User: The target is the chemotaxis protein CheW from Solimonas.

Target sequence: MSALARKTDGEFARWVCFGLGSQEYGLPILQVHEVLRPLPIEPVPGAPDIVPGVVNLRGQVVTVIDLRRYLVLPVTPIGTETRIVVVEHDGETFGLLVDRIGEVSKIALNAIKPVPTLHRQGNRYGFAGVVGRGAVLLTLLDVDALFAAMPR

Starting binder: GKEQKEKLGLKLFNLFQELYKALKKWVKAVFEDDDEKIEKVSEEIDEIFEEIVDVYMKLVGKKSSKARKAFKLLLQILIINVFQVLAKEYKKNQ

In silico complex, binder last:
Amino acid sequence: MSALARKTDGEFARWVCFGLGSQEYGLPILQVHEVLRPLPIEPVPGAPDIVPGVVNLRGQVVTVIDLRRYLVLPVTPIGTETRIVVVEHDGETFGLLVDRIGEVSKIALNAIKPVPTLHRQGNRYGFAGVVGRGAVLLTLLDVDALFAAMPR
Amino acid sequence: GKEQKEKLGLKLFNLFQELYKALKKWVKAVFEDDDEKIEKVSEEIDEIFEEIVDVYMKLVGKKSSKARKAFKLLLQILIINVFQVLAKEYKKNQ
């Protein structure tokens, strides 16, 4: 048996895990700039429903994306565990609104299972894969694919 | 007209039932770490998925590639959202 039969053998990545409702998701740690408690969100007239508005992050205007709305999940009021995950796409900074932040997980690349339908059509819809973790399936996202799939 | 829309609606309902059953098999295969079964069921899901898209587009009378892509995106998001529900159901029954 080769060394590559071990799922942790040199080919792994770390994922920042987070919750949306009862579901668990992950983003590559290298795509996460920081995690914030909610700042005041200023609505933007005409913005899509998935954009509740913008925040002022140290003088920078940062557009907020509500991942719950994007992923068609239940939307609850901002609470004590709500976080904004700051990411970058095409040189622009965005905040991803999530229900809670979890731990960083080390995941072997070969343990990630391809999502059905993405196998033939490429990763155009924001999903990098799925991995079993204890009693849950962790859904792995990719920031660039998410933004490529979003409506204008 | 009306009779054709009713037939397409019933077919769509049945295809979603088939999709649900296939997703359950897929989740089971993931927890069993059975890559051969994961691939086989993924192909089954791909076929059901494309048929759902075809039937839906006929039902709503839309032919643009933009509308088709938008529906595909929505359907893929819904599939992902169901995975954790099915995972919980699988583990509860272990």

Advisor: Every structure and binding outcome here is computed from models of the complex, not measured.

User: The first round is K66A. Binder K66, in helix 3, has no lasting contact with CheW. What happens?

Advisor: Predicted binding stays about level. Alanine makes no lasting contact either, so the starting binder remains the working design.

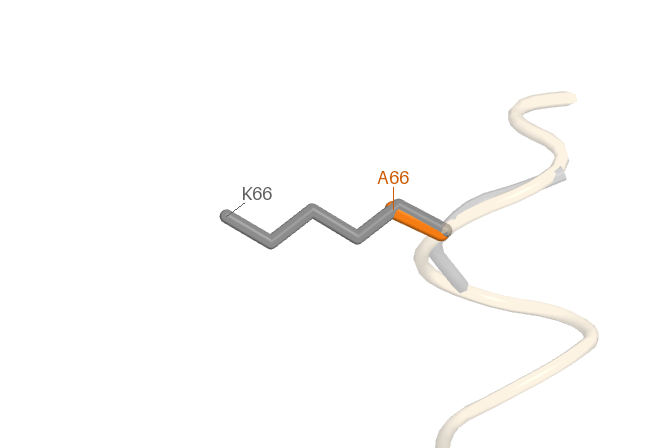
K66A, with no target residue near enough to draw; close-ups show old side chains in gray, new ones in orange and target residues in blue. In every panel, a dashed line is a polar contact in that particular model; some don't hold up in repeat predictions, and the text doesn't count them.

User: What about D33E? This binder loop aspartate forms a salt bridge with target K113.

Advisor: It is expected to make little difference and is not kept. Glutamate loses the bridge, but binder D35 also pairs with K113 and may cover the loss.

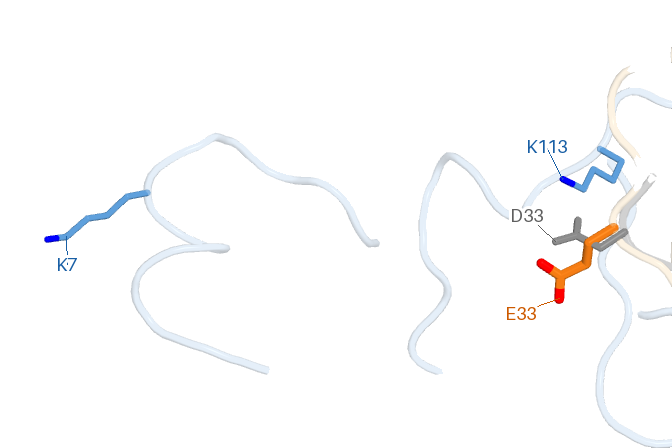
D33E with target K7 and K113.

User: Next is D35S+F49N+I80L. In helix 2, binder D35 pairs with target K113 and F49 rests on target T117. In helix 3, I80 lies against target V115 and F127.

Advisor: The combination is expected to hurt and is dropped. S35 only grazes K113, N49 meets target L118, and L80 keeps the isoleucine's partners. Losing a charge pair and an aromatic ring could explain it, though no swap is isolated.

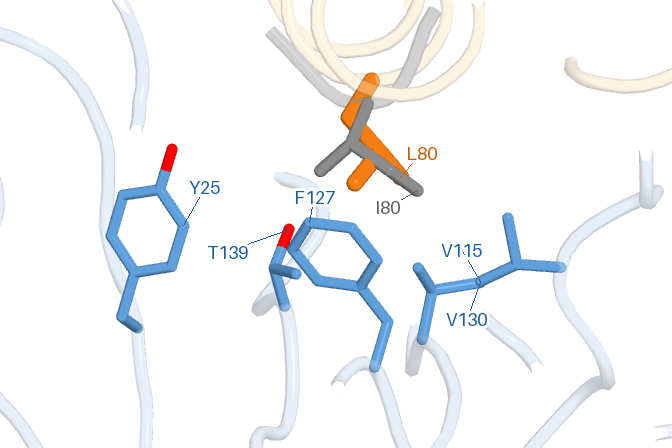
I80L with target V115, F127 and T139.

User: And F31I, where the binder's helix 1 leans on target L137?

Advisor: The prediction hardly moves, so F31 stays. Isoleucine loses the contact, which suggests it contributes little in this design.

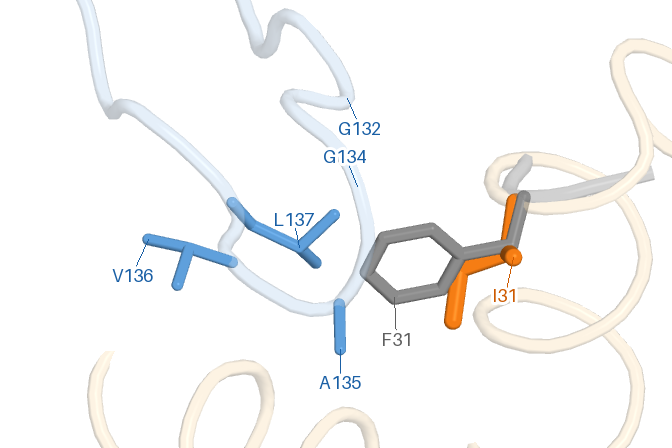
F31I with target G132, V136 and L137.

User: Binder L73, in helix 3, sits against target Y125. How does L73I fare?

Advisor: It is a comparable predicted binder and is not adopted. Isoleucine merely brushes target Y125 and A149, so close packing here seems dispensable.

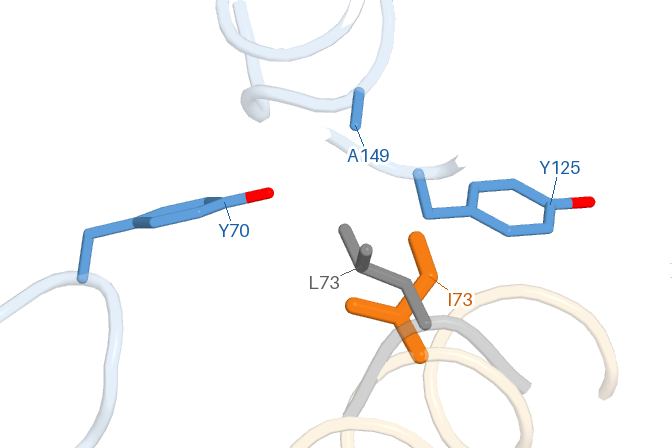
L73I with target Y70, Y125 and A149.

User: Now W26R+K69V+A87M. Binder W26, in helix 1, covers target P116 and V130. In helix 3, K69 has no regular partner and A87 touches target L137.

Advisor: This is predicted to destabilize the complex greatly and is discarded. R26 touches P116 and hydrogen-bonds to the backbone of target P114 and V115, V69 finds no partner, and M87 stays on L137. The binder shifts, and its F31, I38 and I45 lose contacts. Charge on a nonpolar patch or crowding by methionine might be responsible.

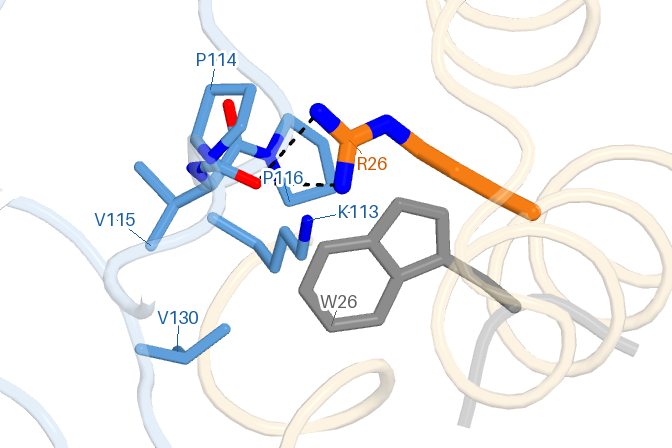
W26R with target P114, V115, P116 and V130.

User: What does V27F do? Binder V27, in helix 1, just reaches target L137.

Advisor: It gives a poorer predicted binder, so valine stays. The ring settles on L137, and binder Q76 gains a hydrogen bond to target Y125. These added contacts do not explain the decline.

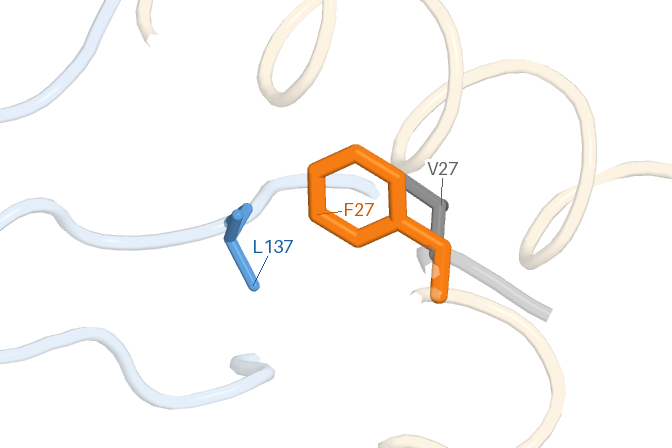
V27F with target L137.

User: How about W26Y, replacing the tryptophan over target P116 and V130?

Advisor: That is expected to help, and it enters the working design. Tyrosine keeps P116 and hydrogen-bonds to the backbone of target P114, while binder L23 and I79 close in on P116. Some hydrogen bonds elsewhere are lost, but the smaller ring probably lets the helices fit around the proline. Arginine also reached that backbone, so the bond alone is no guarantee.

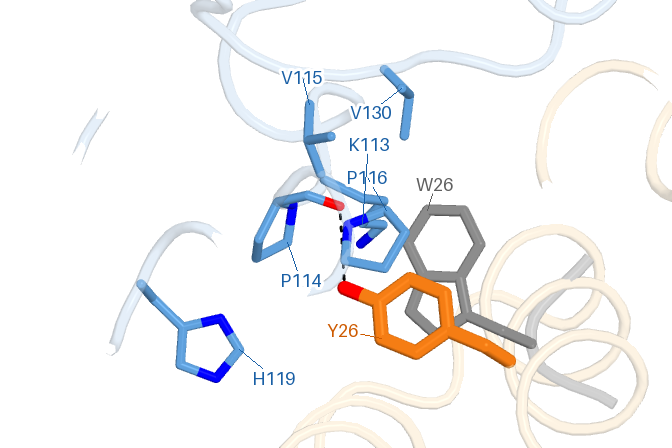
W26Y with target P114, P116 and V130.

User: Next comes S42H. Binder S42, in helix 2, lightly touches target H119.

Advisor: The swap is predicted to destabilize the complex and is left out. Histidine lies on target P114 and hydrogen-bonds to the backbone of target V115, but binder N81 and Q84 lose hydrogen bonds to target L71 and Y25. The rigid ring may nudge helix 3 out of place.

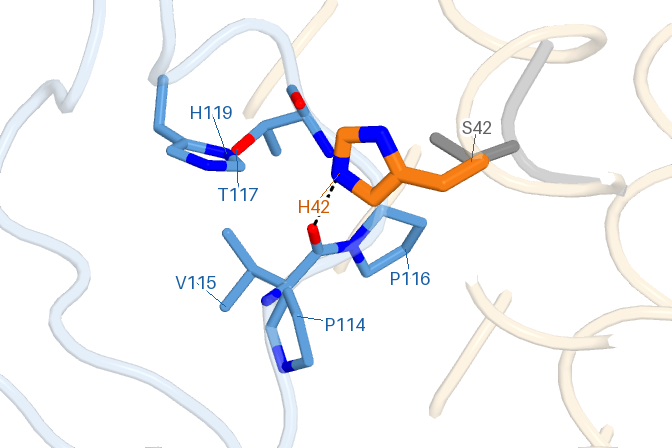
S42H with target P114, V115 and H119.

User: And L73Q? In the working design, binder L73 only skims target Y125.

Advisor: This makes a better predicted binder and is carried forward. Glutamine lies along Y125 and hydrogen-bonds to the backbone of target A149, plausibly adding a polar anchor that leucine cannot offer.

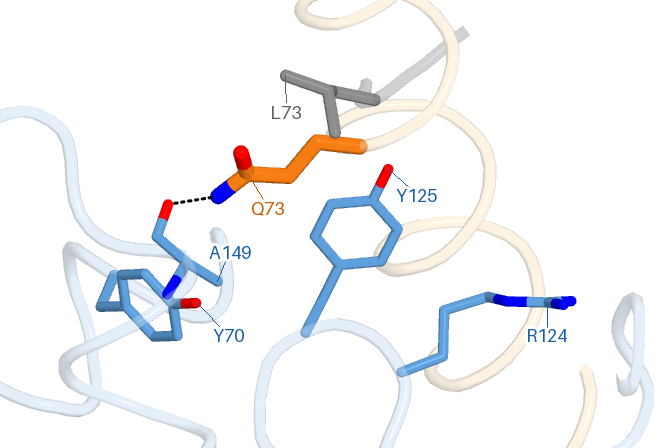
L73Q with target Y70, Y125 and A149.

User: Binder K72, in helix 3, makes glancing contact with target Y125. What comes of K72E?

Advisor: It is expected to hurt, so lysine stays. Glutamate likewise only grazes Y125, while binder I80 loses target P116 and binder Q84 loses its bond to target Y25. The new charge apparently finds no partner to offset those losses.

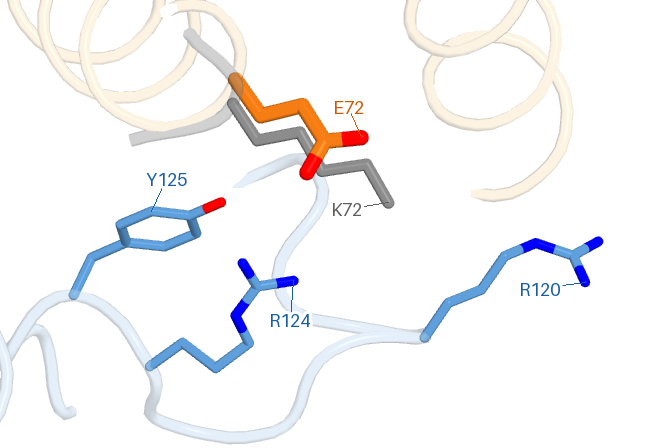
K72E with target R120, R124 and Y125.

User: Then S42L+F83L+Q84H. Binder S42 now hydrogen-bonds to target H119. In helix 3, F83 contacts target P116, V130 and L137, while Q84 touches target Q23 and hydrogen-bonds to target Y25 and T139.

Advisor: Together they are predicted to stabilize the complex, and all join the working design. L42 covers target P114 and P116, L83 retains only P116, and H84 rests on Q23 and Y25 while bonding to T139. Binder D46 gains hydrogen bonds to target T117 and H119. Leucines may fit the prolines more comfortably, but no single swap can take the credit.

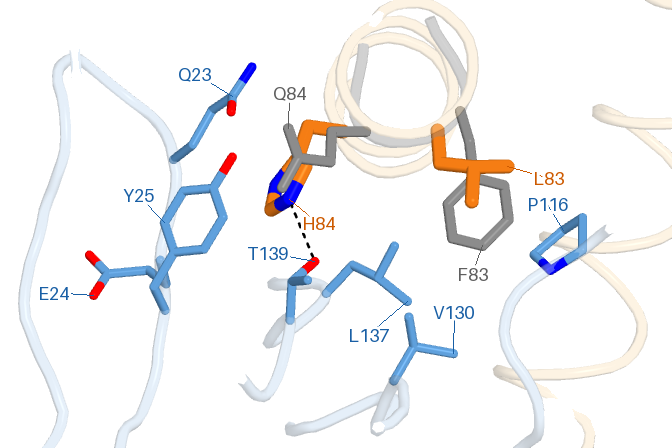
Q84H and F83L with target Q23, Y25, P116, L137 and T139.

User: What about Q73L? Binder Q73 lies on target Y125 and hydrogen-bonds to target Y70 and the A149 backbone.

Advisor: Predicted binding is essentially unchanged, and glutamine stays. Leucine keeps only the Y125 contact. Those hydrogen bonds evidently matter less in this design than the earlier gain suggested.

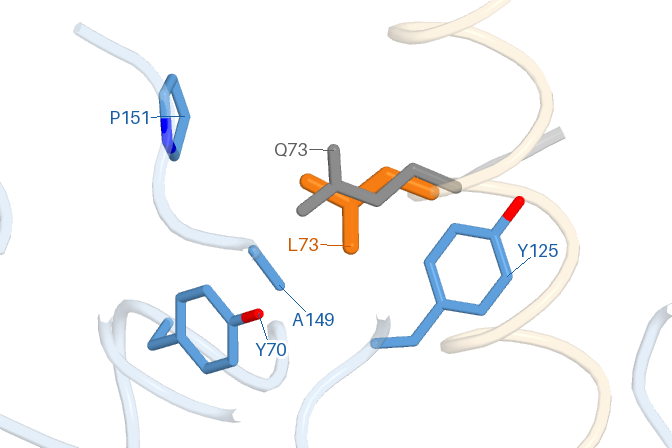
Q73L with target Y70, Y125 and A149.

User: Now Q73F+N81E+K91R, all in helix 3. Binder Q73 has those same partners, N81 hydrogen-bonds to the backbone of target L71, and K91 touches target A135 and bonds to the target G134 backbone.

Advisor: The set is expected neither to help nor to hurt, and is not kept. F73 lies against target Y70 and Y125, E81 trades its bond for contact with the target's L73, and R91 does what lysine did. New packing may balance the lost hydrogen bonds.

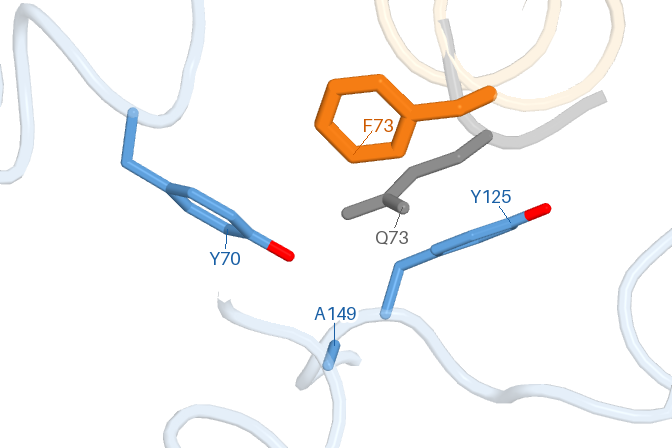
Q73F with target Y70, Y125 and A149.

User: How does F31T+L42Y+H84Y do? Binder F31 now covers target G132, V136 and L137, L42 sits on target P114 and P116, and H84 meets target Q23, Y25 and T139.

Advisor: It is a far poorer predicted binder and is dropped. T31 only brushes target G134. Y42 adds contact with target V115 and a bond to the target L118 backbone, while Y84 reaches L137 and bonds to target E24 and T139. Binder D46, however, loses its bonds to target T117 and H119. Bulky rings may distort the fit, or the loss of F31 may matter; the causes cannot be separated.

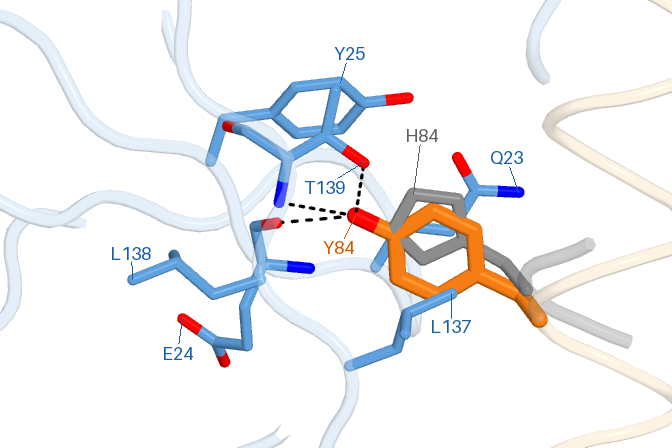
H84Y with target Q23, E24, L137 and T139.

User: What does K72E do in the current working design? Binder K72 still only skims target Y125.

Advisor: This time it is expected to help, and it is kept. Glutamate forms a salt bridge with target R124, hydrogen-bonds to Y125 and touches target L118. Since its earlier round, only S42L+F83L+Q84H has been added, which presumably seats the binder so that the acid can reach the arginine.

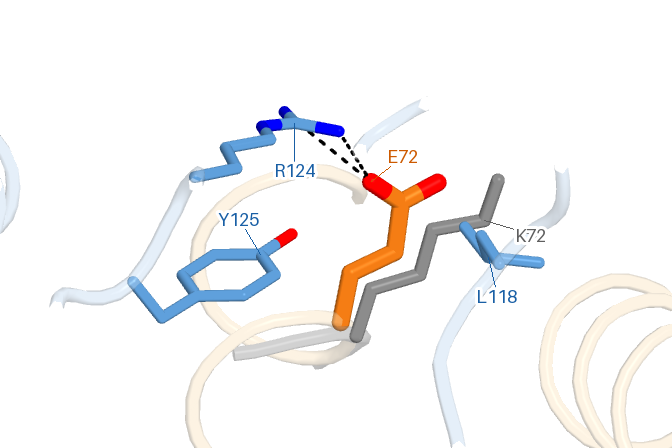
K72E with target L118, R124 and Y125.

User: And E72S, replacing the binder glutamate that engages target L118, R124 and Y125?

Advisor: That is predicted to destabilize the complex, so E72 stays. Serine makes only faint contact with Y125, and binder D46 loses contacts with target L118 and H119. The earlier gain therefore probably came from glutamate's reach and charge, beyond simply removing lysine.

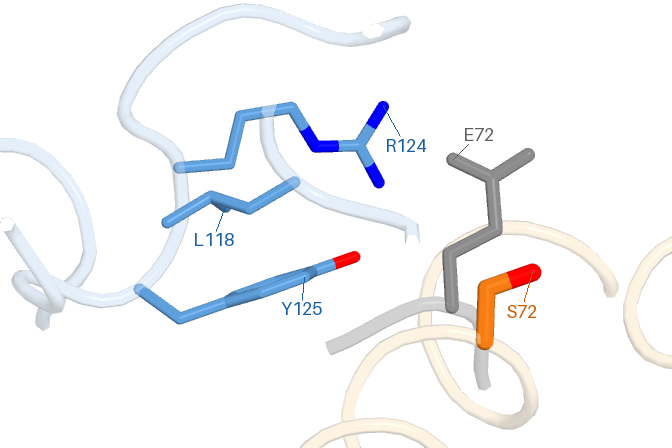
E72S with target L118, R124 and Y125.

User: Which design is best overall?

Advisor: The one carrying W26Y+S42L+K72E+L73Q+F83L+Q84H. It is a much better predicted binder than the start, and its interface is modeled with confidence.

Final binder: GKEQKEKLGLKLFNLFQELYKALKKYVKAVFEDDDEKIEKVLEEIDEIFEEIVDVYMKLVGKKSSKARKAFEQLLQILIINVLHVLAKEYKKNQ

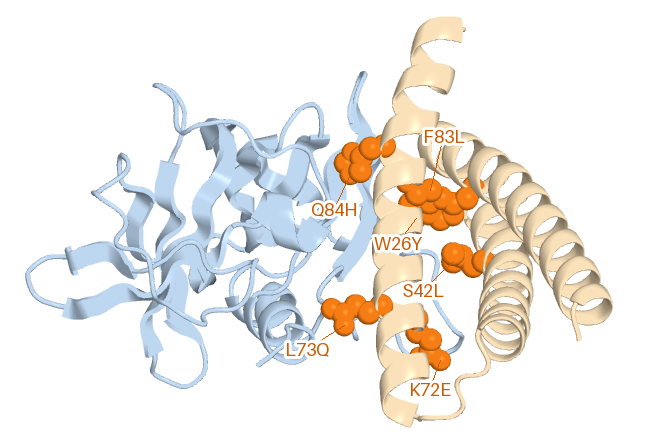
The final complex, with the target in pale blue, the binder in pale orange and side chains that differ from the start as orange spheres.

User: What does this target want from a binder?

Advisor: The predictions favor a close, mostly nonpolar fit around target P116, supplied by binder L23, Y26, L42, I45, I79 and L83. Tyrosine is preferred to tryptophan at binder 26, where it also bonds to the target backbone. Binder I77 and I80 cover target F127, and F31 and A87 cover target L137.

Around this core they favor polar partners: binder D33 and D35 by target K113, D46 by target H119, Q76 by target T117, and H84 by target T139. Glutamate suits binder 72, provided it can reach target R124. Binder 73 is tolerant, accepting glutamine, leucine or phenylalanine in the later designs.

They argue against phenylalanine at binder 27, histidine at 42 and serine at 72. Arginine at 26 and tyrosine at 42 or 84 are also suspect, though seen only in combinations. Extra contacts from a bulky side chain often accompany weaker predicted binding, so the fit of the whole interface seems to matter more.